Mutating a nanobody against a Cajanus cajan gag protein

The target is the retrotransposon gag domain-containing protein of Cajanus cajan.

Target sequence, possibly a single domain: MTLEKFDGTTDPEEHLDAFVTQISLYTDDEAIMCKVFPTSLRGPALNWFTRLPPGSVDSFTTLSSRFVIQFATSRPHQLTSIALINIRQEKKESLRTFMERFGKMTLSIRNLDPAVAMHHLTTALRGF

Starting nanobody, numbered sequentially along the chain: QVQLQESGGGLVQAGGSLRVSCAASGRGFNLMLVAWFRQAPGKEREFLAAMTFLGRTDYGDSVRGRFTISRDYAKNSVDLQLDGLRPEDTAVYYCAAAFGARIRRSPSEYEYWGQGTQVTVSS

Structure prediction before any mutation:
């Protein structure tokens, strides 16, 4: 089973979809799926799984629901362009690191006009 | 292996309602993405609605607000409530399924198909 391990930083529904799609080639037994699922996890996501109370998950559907709920905040958050007003390059922040942070925020904003984004970017950089 | 059978099609007057049902037999249906498509003569299959095994839903633009998908895990069935029917809704309605947790809109992404049920809407 060739699946990128999930660490809690990407879309949990995309990970779950990939897992179910691949495991279905081998089994539809929910008990087996529950036993295999943690092998697709690493870091904080694996820690979450190992901390589940014994007996608290009685089906793969239940495990899947808890997994999605637990990591739902990893999905892109919808923001308005007004959120760009408060973003500034920090004193110890390299330009590269700031551009990554700014780029991630702009991707979260629905219907963002590129000219508006460029305006805010230039304003944010003046705060050396 | 999953087998799907649609029912509930028929003749209905414009503005009317109809419920089509997709009954499933076989193991694994409770872990499947289930969708409804329709096909009128000479047209490609059109996506209508889908529901993942965790209950996430999506609808085609032409039917959003008029059609409602629902799932009964105990009965291994998925229904589509068709409201506000128009003559242009006349088509063969198909149930389809695949393993997955995200919505798929393309017919090529579905592994299991029913035989279809005819819905005819008269003016």
């Amino acid at each position: 089973m060739t699946l990128e391990k999930f660490d809690g930083t990407t879309d949990p529904e995309e990970h779950l979809d990939a897992f179910v799609t691949q495991i279905s080639l081998y089994t539809d037994d929910e008990a087996i799926m529950c036993k295999v699922f943690p092998t697709s996890l690493r870091g904080p996501a694996l820690n979450w799984f190992t901390r589940l109370p014994p007996g608290s998950v009685d089906s793969f559907t239940t495990l899947s629901s808890r997994f999605v709920i637990q990591f739902a905040t990893s999905r892109p958050h919808q923001l308005t362009s007004i959120a760009l007003i408060n973003i500034r390059q920090e004193k110890k922040e390299s330009l590269r690191t700031f551009m990554e942070r700014f780029g991630k925020m702009t991707l979260s904003i629905r219907n963002l006009d590129p000219a508006v984004a460029m305006h805010h970017l230039t304003t944010a950089l003046r705060g050396f | 292996q999953v087998q799907l059978q649609e029912s509930g099609g028929g003749l209905v007057q414009a503005g009317g309602s109809l419920r089509v049902s997709c009954a499933a037999s076989g193991r694994g249906f409770n872990l499947m993405l289930v969708a409804w498509f329709r096909q009128a003569p000479g047209k490609e299959r059109e996506f209508l609605a889908a529901m993942t095994f965790l209950g996430r839903t999506d609808y085609g633009d032409s039917v959003r607000g008029r059609f409602t998908i629902s799932r009964d895990y105990a009965k291994n069935s998925v229904d589509l409530q068709l409201d506000g029917l128009r003559p242009e809704d006349t088509a063969v309605y198909y149930c389809a399924a695949a393993f997955g947790a995200r919505i798929r809109r393309s017919p090529s992404e579905y592994e299991y198909w029913g035989q279809g049920t005819q819905v005819t809407v008269s003016s």

All structures and binding outcomes here are computer predictions, not measurements.

1. Is the L31→N, A101→N mutant better, worse or tied with the starting nanobody? Worse, by prediction. In CDR1, N31 keeps the leucine's contacts with target E30 and M33, reaches F60 and hydrogen-bonds to T61. In CDR3, N101 keeps a backbone hydrogen bond to target D17 but loses the alanine's contact with L16. Polar amides may be costly beside these hydrophobic residues, though neither mutation is tested alone. The start remains the running best.

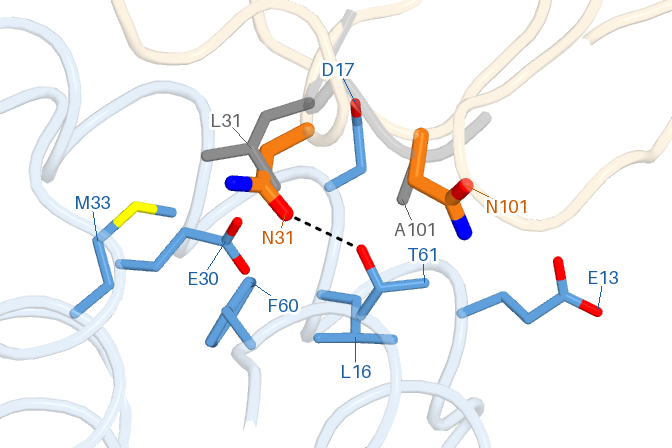
L31→N and A101→N near target L16, D17, E30, M33 and T61, with old side chains gray, new ones orange and target residues blue. Only one of the repeated predictions is pictured each time, with dashes for its possible hydrogen bonds; only those that persist from model to model count as bonds in the text.

2. Gain, loss or no change from G28→L with F53→W? A large predicted loss. Binder G28 only grazes target D28, while F53 in CDR2 rests against target V20 and S64. The mutant cannot be placed on the target with confidence, so its contacts are unknown. Both replacements are bulkier, which makes crowding a possible cause. Neither is kept.

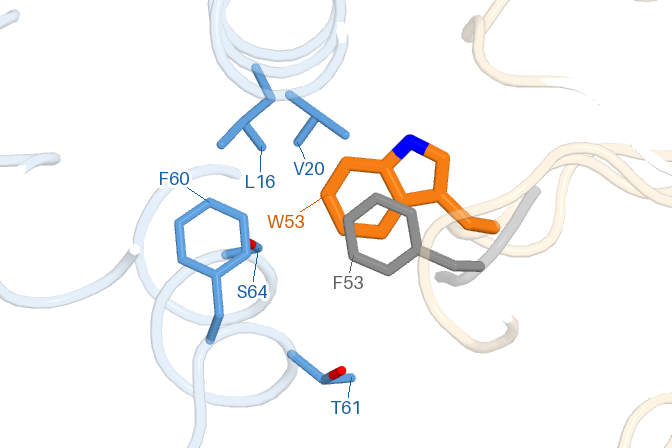
F53→W among target L16, V20, F60, T61 and S64.

3. Should the L31→V, L54→Y mutant bind worse than the running best? No, it is predicted to bind better. V31 touches target E30 and M33, as the leucine does. In CDR2, L54 rests only on target S64, whereas Y54 spreads across E13, L16, S64, S65 and V68 and hydrogen-bonds to E13. Binder Y73 also meets target T61, while binder F99 leaves target V20. A broad ring with a polar tip plausibly suits this mixed helical surface, but the credit belongs to the pair. Both mutations enter the running best.

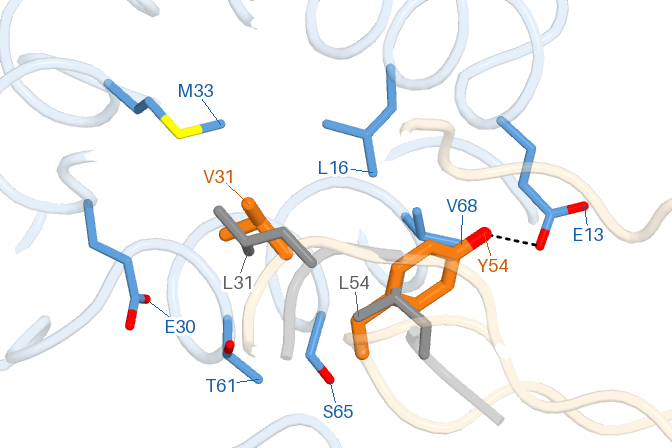
L54→Y and L31→V with target E13, L16, E30, M33, T61, S65 and V68.

4. Better, worse or a tie for G100→F with R104→F? Worse in the model. F100 leans on target D17, which the glycine only brushes, but F104 hardly reaches that aspartate, and the arginine's salt bridge to it is gone. Phenylalanine offers a carboxylate neither charge nor a hydrogen bond donor, which may explain the result. The pair is dropped.

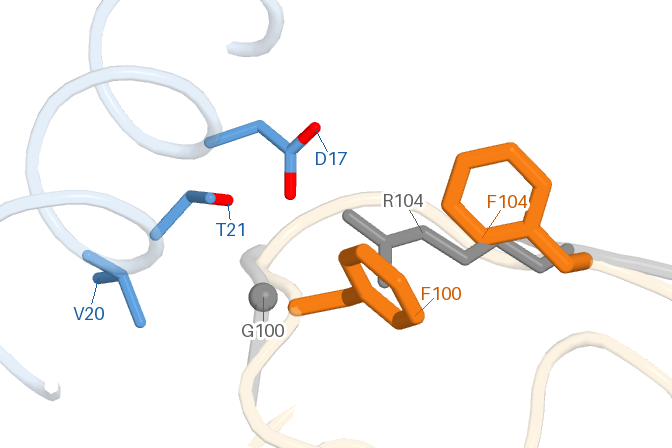
G100→F and R104→F beside target D17, V20 and T21.

5. Do N30→S and R104→P bring a gain, a loss or no change? The computed result is a large loss. Binder S30 hydrogen-bonds to target E30, which N30 only skims, but P104 gives up the salt bridge to target D17 and finds no lasting contact. Proline could also distort CDR3 by restricting its backbone. Position 104 seems the likelier cause, and neither mutation goes forward.

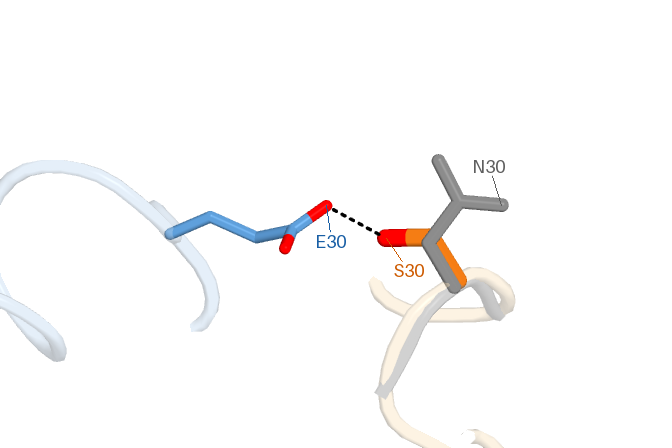
Binder N30→S beside target E30.

6. Is G100→R expected to weaken binding relative to the running best? No, predicted binding improves. Like the glycine, R100 makes only glancing contact with target D17, V20 and T21, although binder R102 now lies against target E13. The contacts at position 100 do not explain the gain, but extra positive charge may be welcome near this acidic helix. R100 joins the running best.

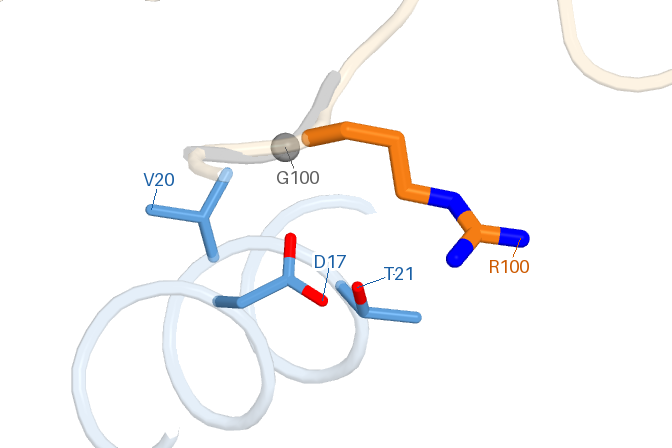
G100→R near target D17, V20 and T21, with the old binder laid onto the new pose.

7. How does R104→F fare alone: better, worse or tied? Far worse, the prediction says. The salt bridge to target D17 disappears, and F104 makes no stable contact. Binder Y54 shifts its hydrogen bond from target E13 to D17 and leaves S65, binder F53 loses target T61, and binder R100 gains target T21. This single mutation suggests that the polar link from position 104 to target D17 helps hold the wider interface in place. R104 stays.

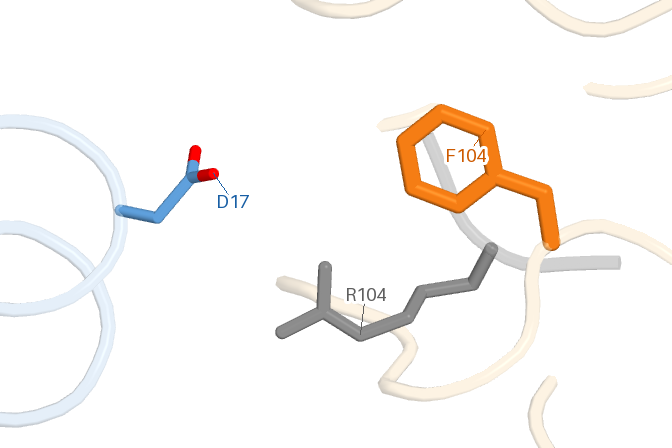
R104→F with target D17.

8. Gain, loss or no change when I103→M accompanies R104→W? A large loss is predicted. In the running best, I103 has no persistent target contact and R104 pairs with target D17. The mutant has no reliably modelled position on the target. Losing the salt bridge would fit the earlier results, though the methionine cannot be cleared. Both are set aside.

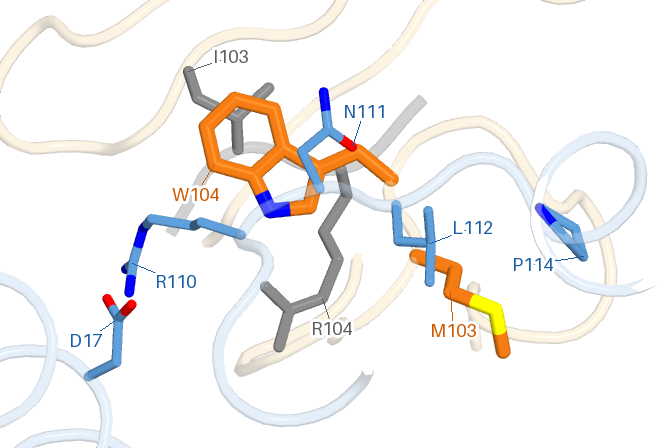
R104→W and I103→M with target D17, R110, N111, L112 and P114.

9. Would R27→F with F99→H bind less well than the running best? No, predicted binding is about the same. F27 gives up the arginine's salt bridges to D28 and D29 in a target loop and only brushes D28. H99 keeps the phenylalanine's contact with target S24 and turns packing against D28 into a hydrogen bond, while binder R102 gains a salt bridge to target D11. These changes may offset one another. The running best is unchanged.

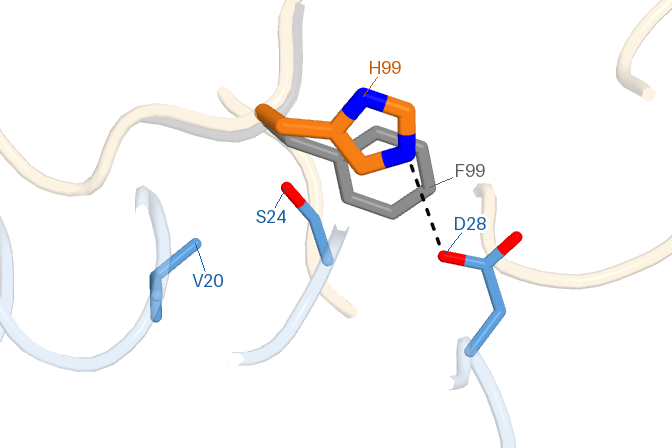
F99→H near target V20, S24 and D28, with the old binder superimposed on the new pose.

10. Is A98→V better, worse or a tie? A predicted tie. Neither side chain keeps contact with the target, and CDR3 apparently accommodates the extra bulk without benefit. A98 is retained.

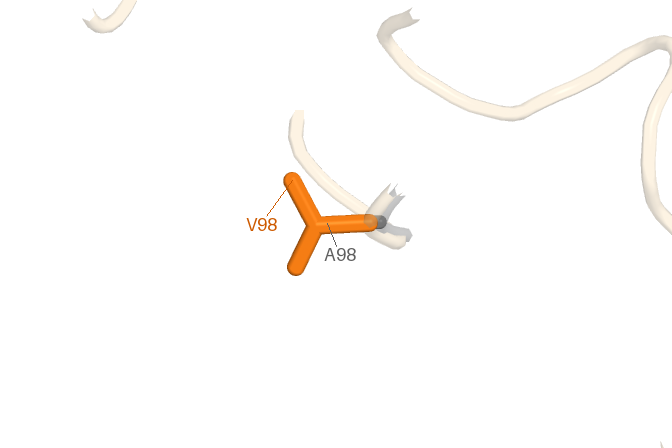
A98→V, with no target residue close enough to be drawn.

11. Is there a gain, a loss or no change with N30→T and R56→L? Essentially no change in the model. Binder position 30 trades a backbone hydrogen bond to target T61 for a hydrogen bond to target E30. L56 loses the arginine's salt bridge and scarcely meets target E13, and binder Y54 also lets go of E13. Either those contacts are dispensable or the threonine compensates. Neither mutation is carried forward.

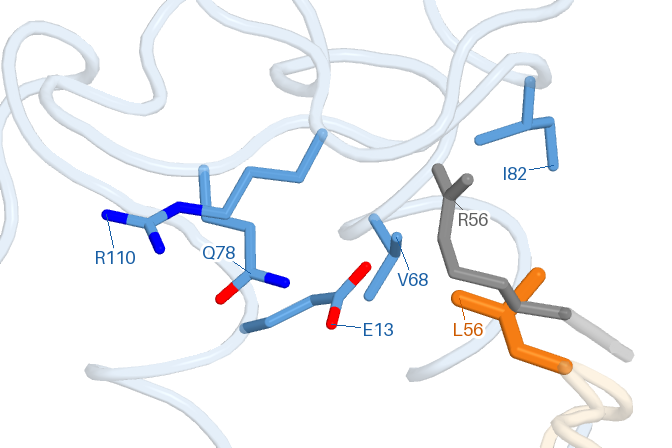
R56→L with target E13, V68, Q78, I82 and R110.

12. Should V31→L with R56→N bind worse than the running best? Yes, it is predicted to. L31 touches the same target residues as V31, namely E30, M33 and F60. N56 replaces the salt bridge to target E13 with a hydrogen bond. Binder A101 gains contact with target V20, and binder R102 a salt bridge to target D11. The contacts give no clear explanation. Since the previous mutant tolerates losing R56, a poorer fit of leucine at 31 is possible but unproven. The running best stands.

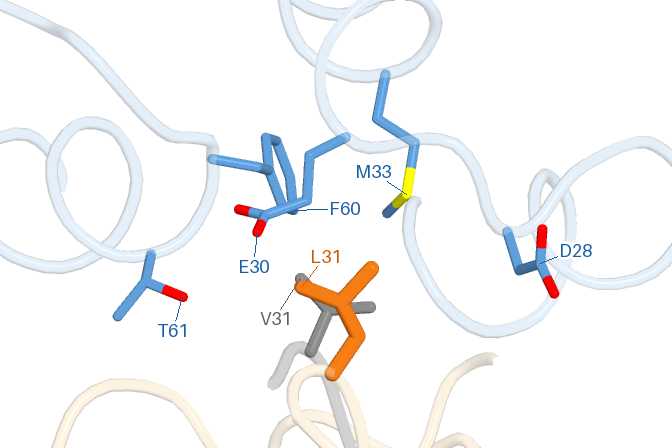
V31→L among target D28, E30, M33, F60 and T61.

13. Does Y54→M come out better, worse or tied? Tied, as computed. M54 keeps the tyrosine's packing against target L16, S64 and V68 but loses E13 and S65, and binder Y73 leaves target T61. Meanwhile binder R27 and F99 settle against target D29 and V20 respectively, and binder R100 hydrogen-bonds to target T21. Reaching the hydrophobic patch may matter more at 54 than having a hydroxyl. Y54 stays.

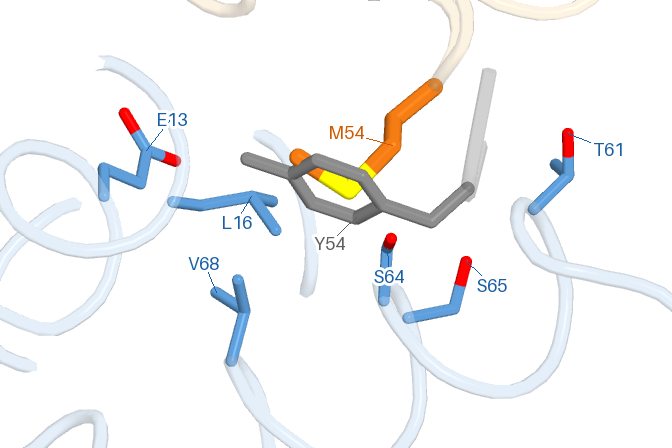
Y54→M with target E13, L16, T61, S64, S65 and V68.

14. Gain, loss or no change from R56→Y with R104→Y? No real change is predicted. Y56 exchanges the salt bridge to target E13 for packing against E13 and V68. Y104 replaces the salt bridge to target D17 with packing and a hydrogen bond. Binder R100 and A101 gain contacts with target T21 and V20 respectively, while binder Y54 loses packing against target E13 and binder R102 its backbone bond to target D17. Unlike phenylalanine, tyrosine can donate a hydrogen bond to the aspartate, which may be why it is tolerated at 104, though Y56 could be masking a cost. The pair is not adopted.

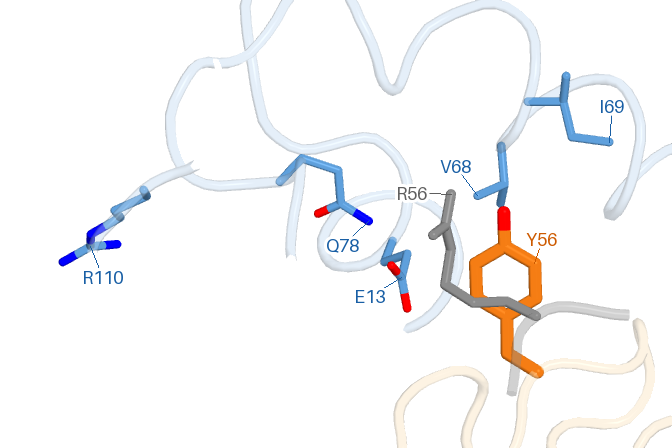
R56→Y with target E13, V68, I69, Q78 and R110.

15. Is R56→Y with F99→R expected to bind worse than the running best? No, it is expected to bind better. Y56 again swaps the salt bridge for packing against target E13 and V68. R99 keeps the phenylalanine's contact with target S24 but loses D28. The ring may usefully cover target V68 while the new arginine restores positive charge near an acidic surface, although it forms no salt bridge. Neither mutation is isolated, and both enter the running best.

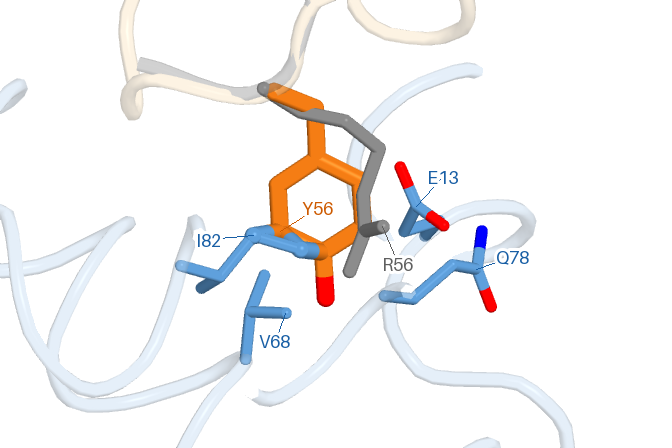
R56→Y near target E13, V68, Q78 and I82, with the old binder overlaid on the new pose.

16. Better, worse or a tie for A101→K? Far worse, by prediction. A101 nestles against target L16 and D17, with its backbone hydrogen-bonded to D17. The lysine mutant yields no trustworthy arrangement of the complex. A long, charged side chain probably does not fit this close, partly hydrophobic spot, however acidic the surroundings. A101 is kept.

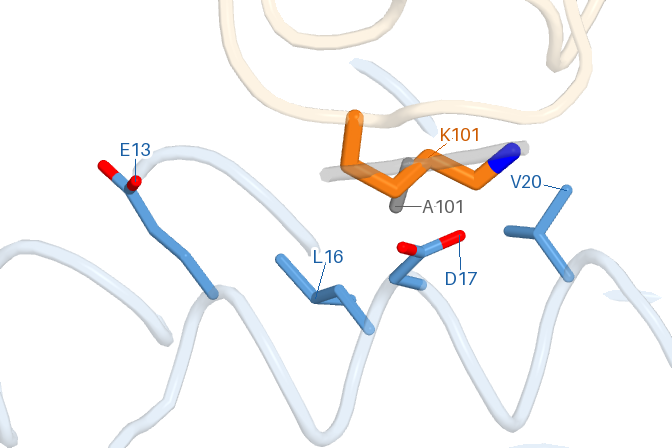
A101→K beside target E13, L16, D17 and V20.

17. Do R100→K and A101→S give a gain, a loss or no change? A predicted loss. In the running best, R100 now forms a salt bridge with target D17, whereas K100 only grazes D17, V20 and T21. S101 retains contact with target L16 and the backbone bond to D17, adding contact with V20 and a hydrogen bond to D17's backbone. Elsewhere, binder R27 loses its salt bridge to target D29, and binder V31 leaves target F60. Lysine's shorter reach may be responsible, but so may serine's polarity. Neither is kept.

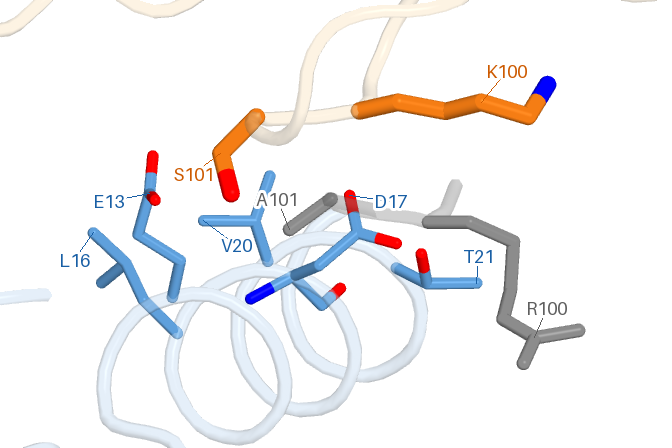
A101→S and R100→K with target E13, L16, D17, V20 and T21.

The best design overall is mutant 15, which carries L31→V, L54→Y, R56→Y, F99→R and G100→R. It is predicted to bind far better than the start, and its interface is modelled with confidence.

Its sequence: QVQLQESGGGLVQAGGSLRVSCAASGRGFNVMLVAWFRQAPGKEREFLAAMTFYGYTDYGDSVRGRFTISRDYAKNSVDLQLDGLRPEDTAVYYCAAARRARIRRSPSEYEYWGQGTQVTVSS

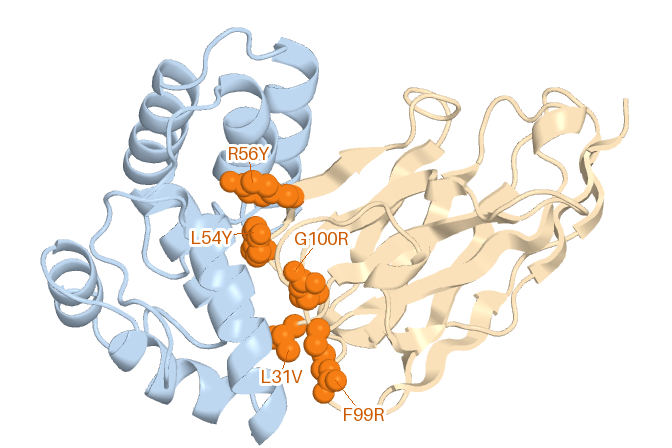
The whole final complex, with the target pale blue, the binder pale orange and the side chains that differ from the start as orange spheres.

What does this target want from a binder? The predictions favor an arginine-rich CDR3 facing its acidic helix. Binder R100 and R104 form salt bridges with target D17, the backbones of A101 and R102 hydrogen-bond to it, and R102 also pairs with target D11. Binder position 104 appears to need a side chain that can bond to D17, either arginine or perhaps tyrosine, while 101 does best as a small, nonpolar alanine.

In CDR2, the predictions favor broad packing: F53 against target V20, F60, T61 and S64, tyrosine or methionine at 54 reaching target L16 and V68, and Y56, introduced together with R99, against target E13 and V68. In CDR1, the favored design sets a compact V31 against target E30, M33 and F60. Binder R27 pairs with target D28 and D29, though it seems replaceable.

The predictions argue against phenylalanine at binder position 104 and lysine at 101. Less certainly, because the mutations come in pairs, they also disfavor proline or tryptophan at 104, asparagine or serine at 101, lysine at 100, and enlarging binder positions 28 and 53 together.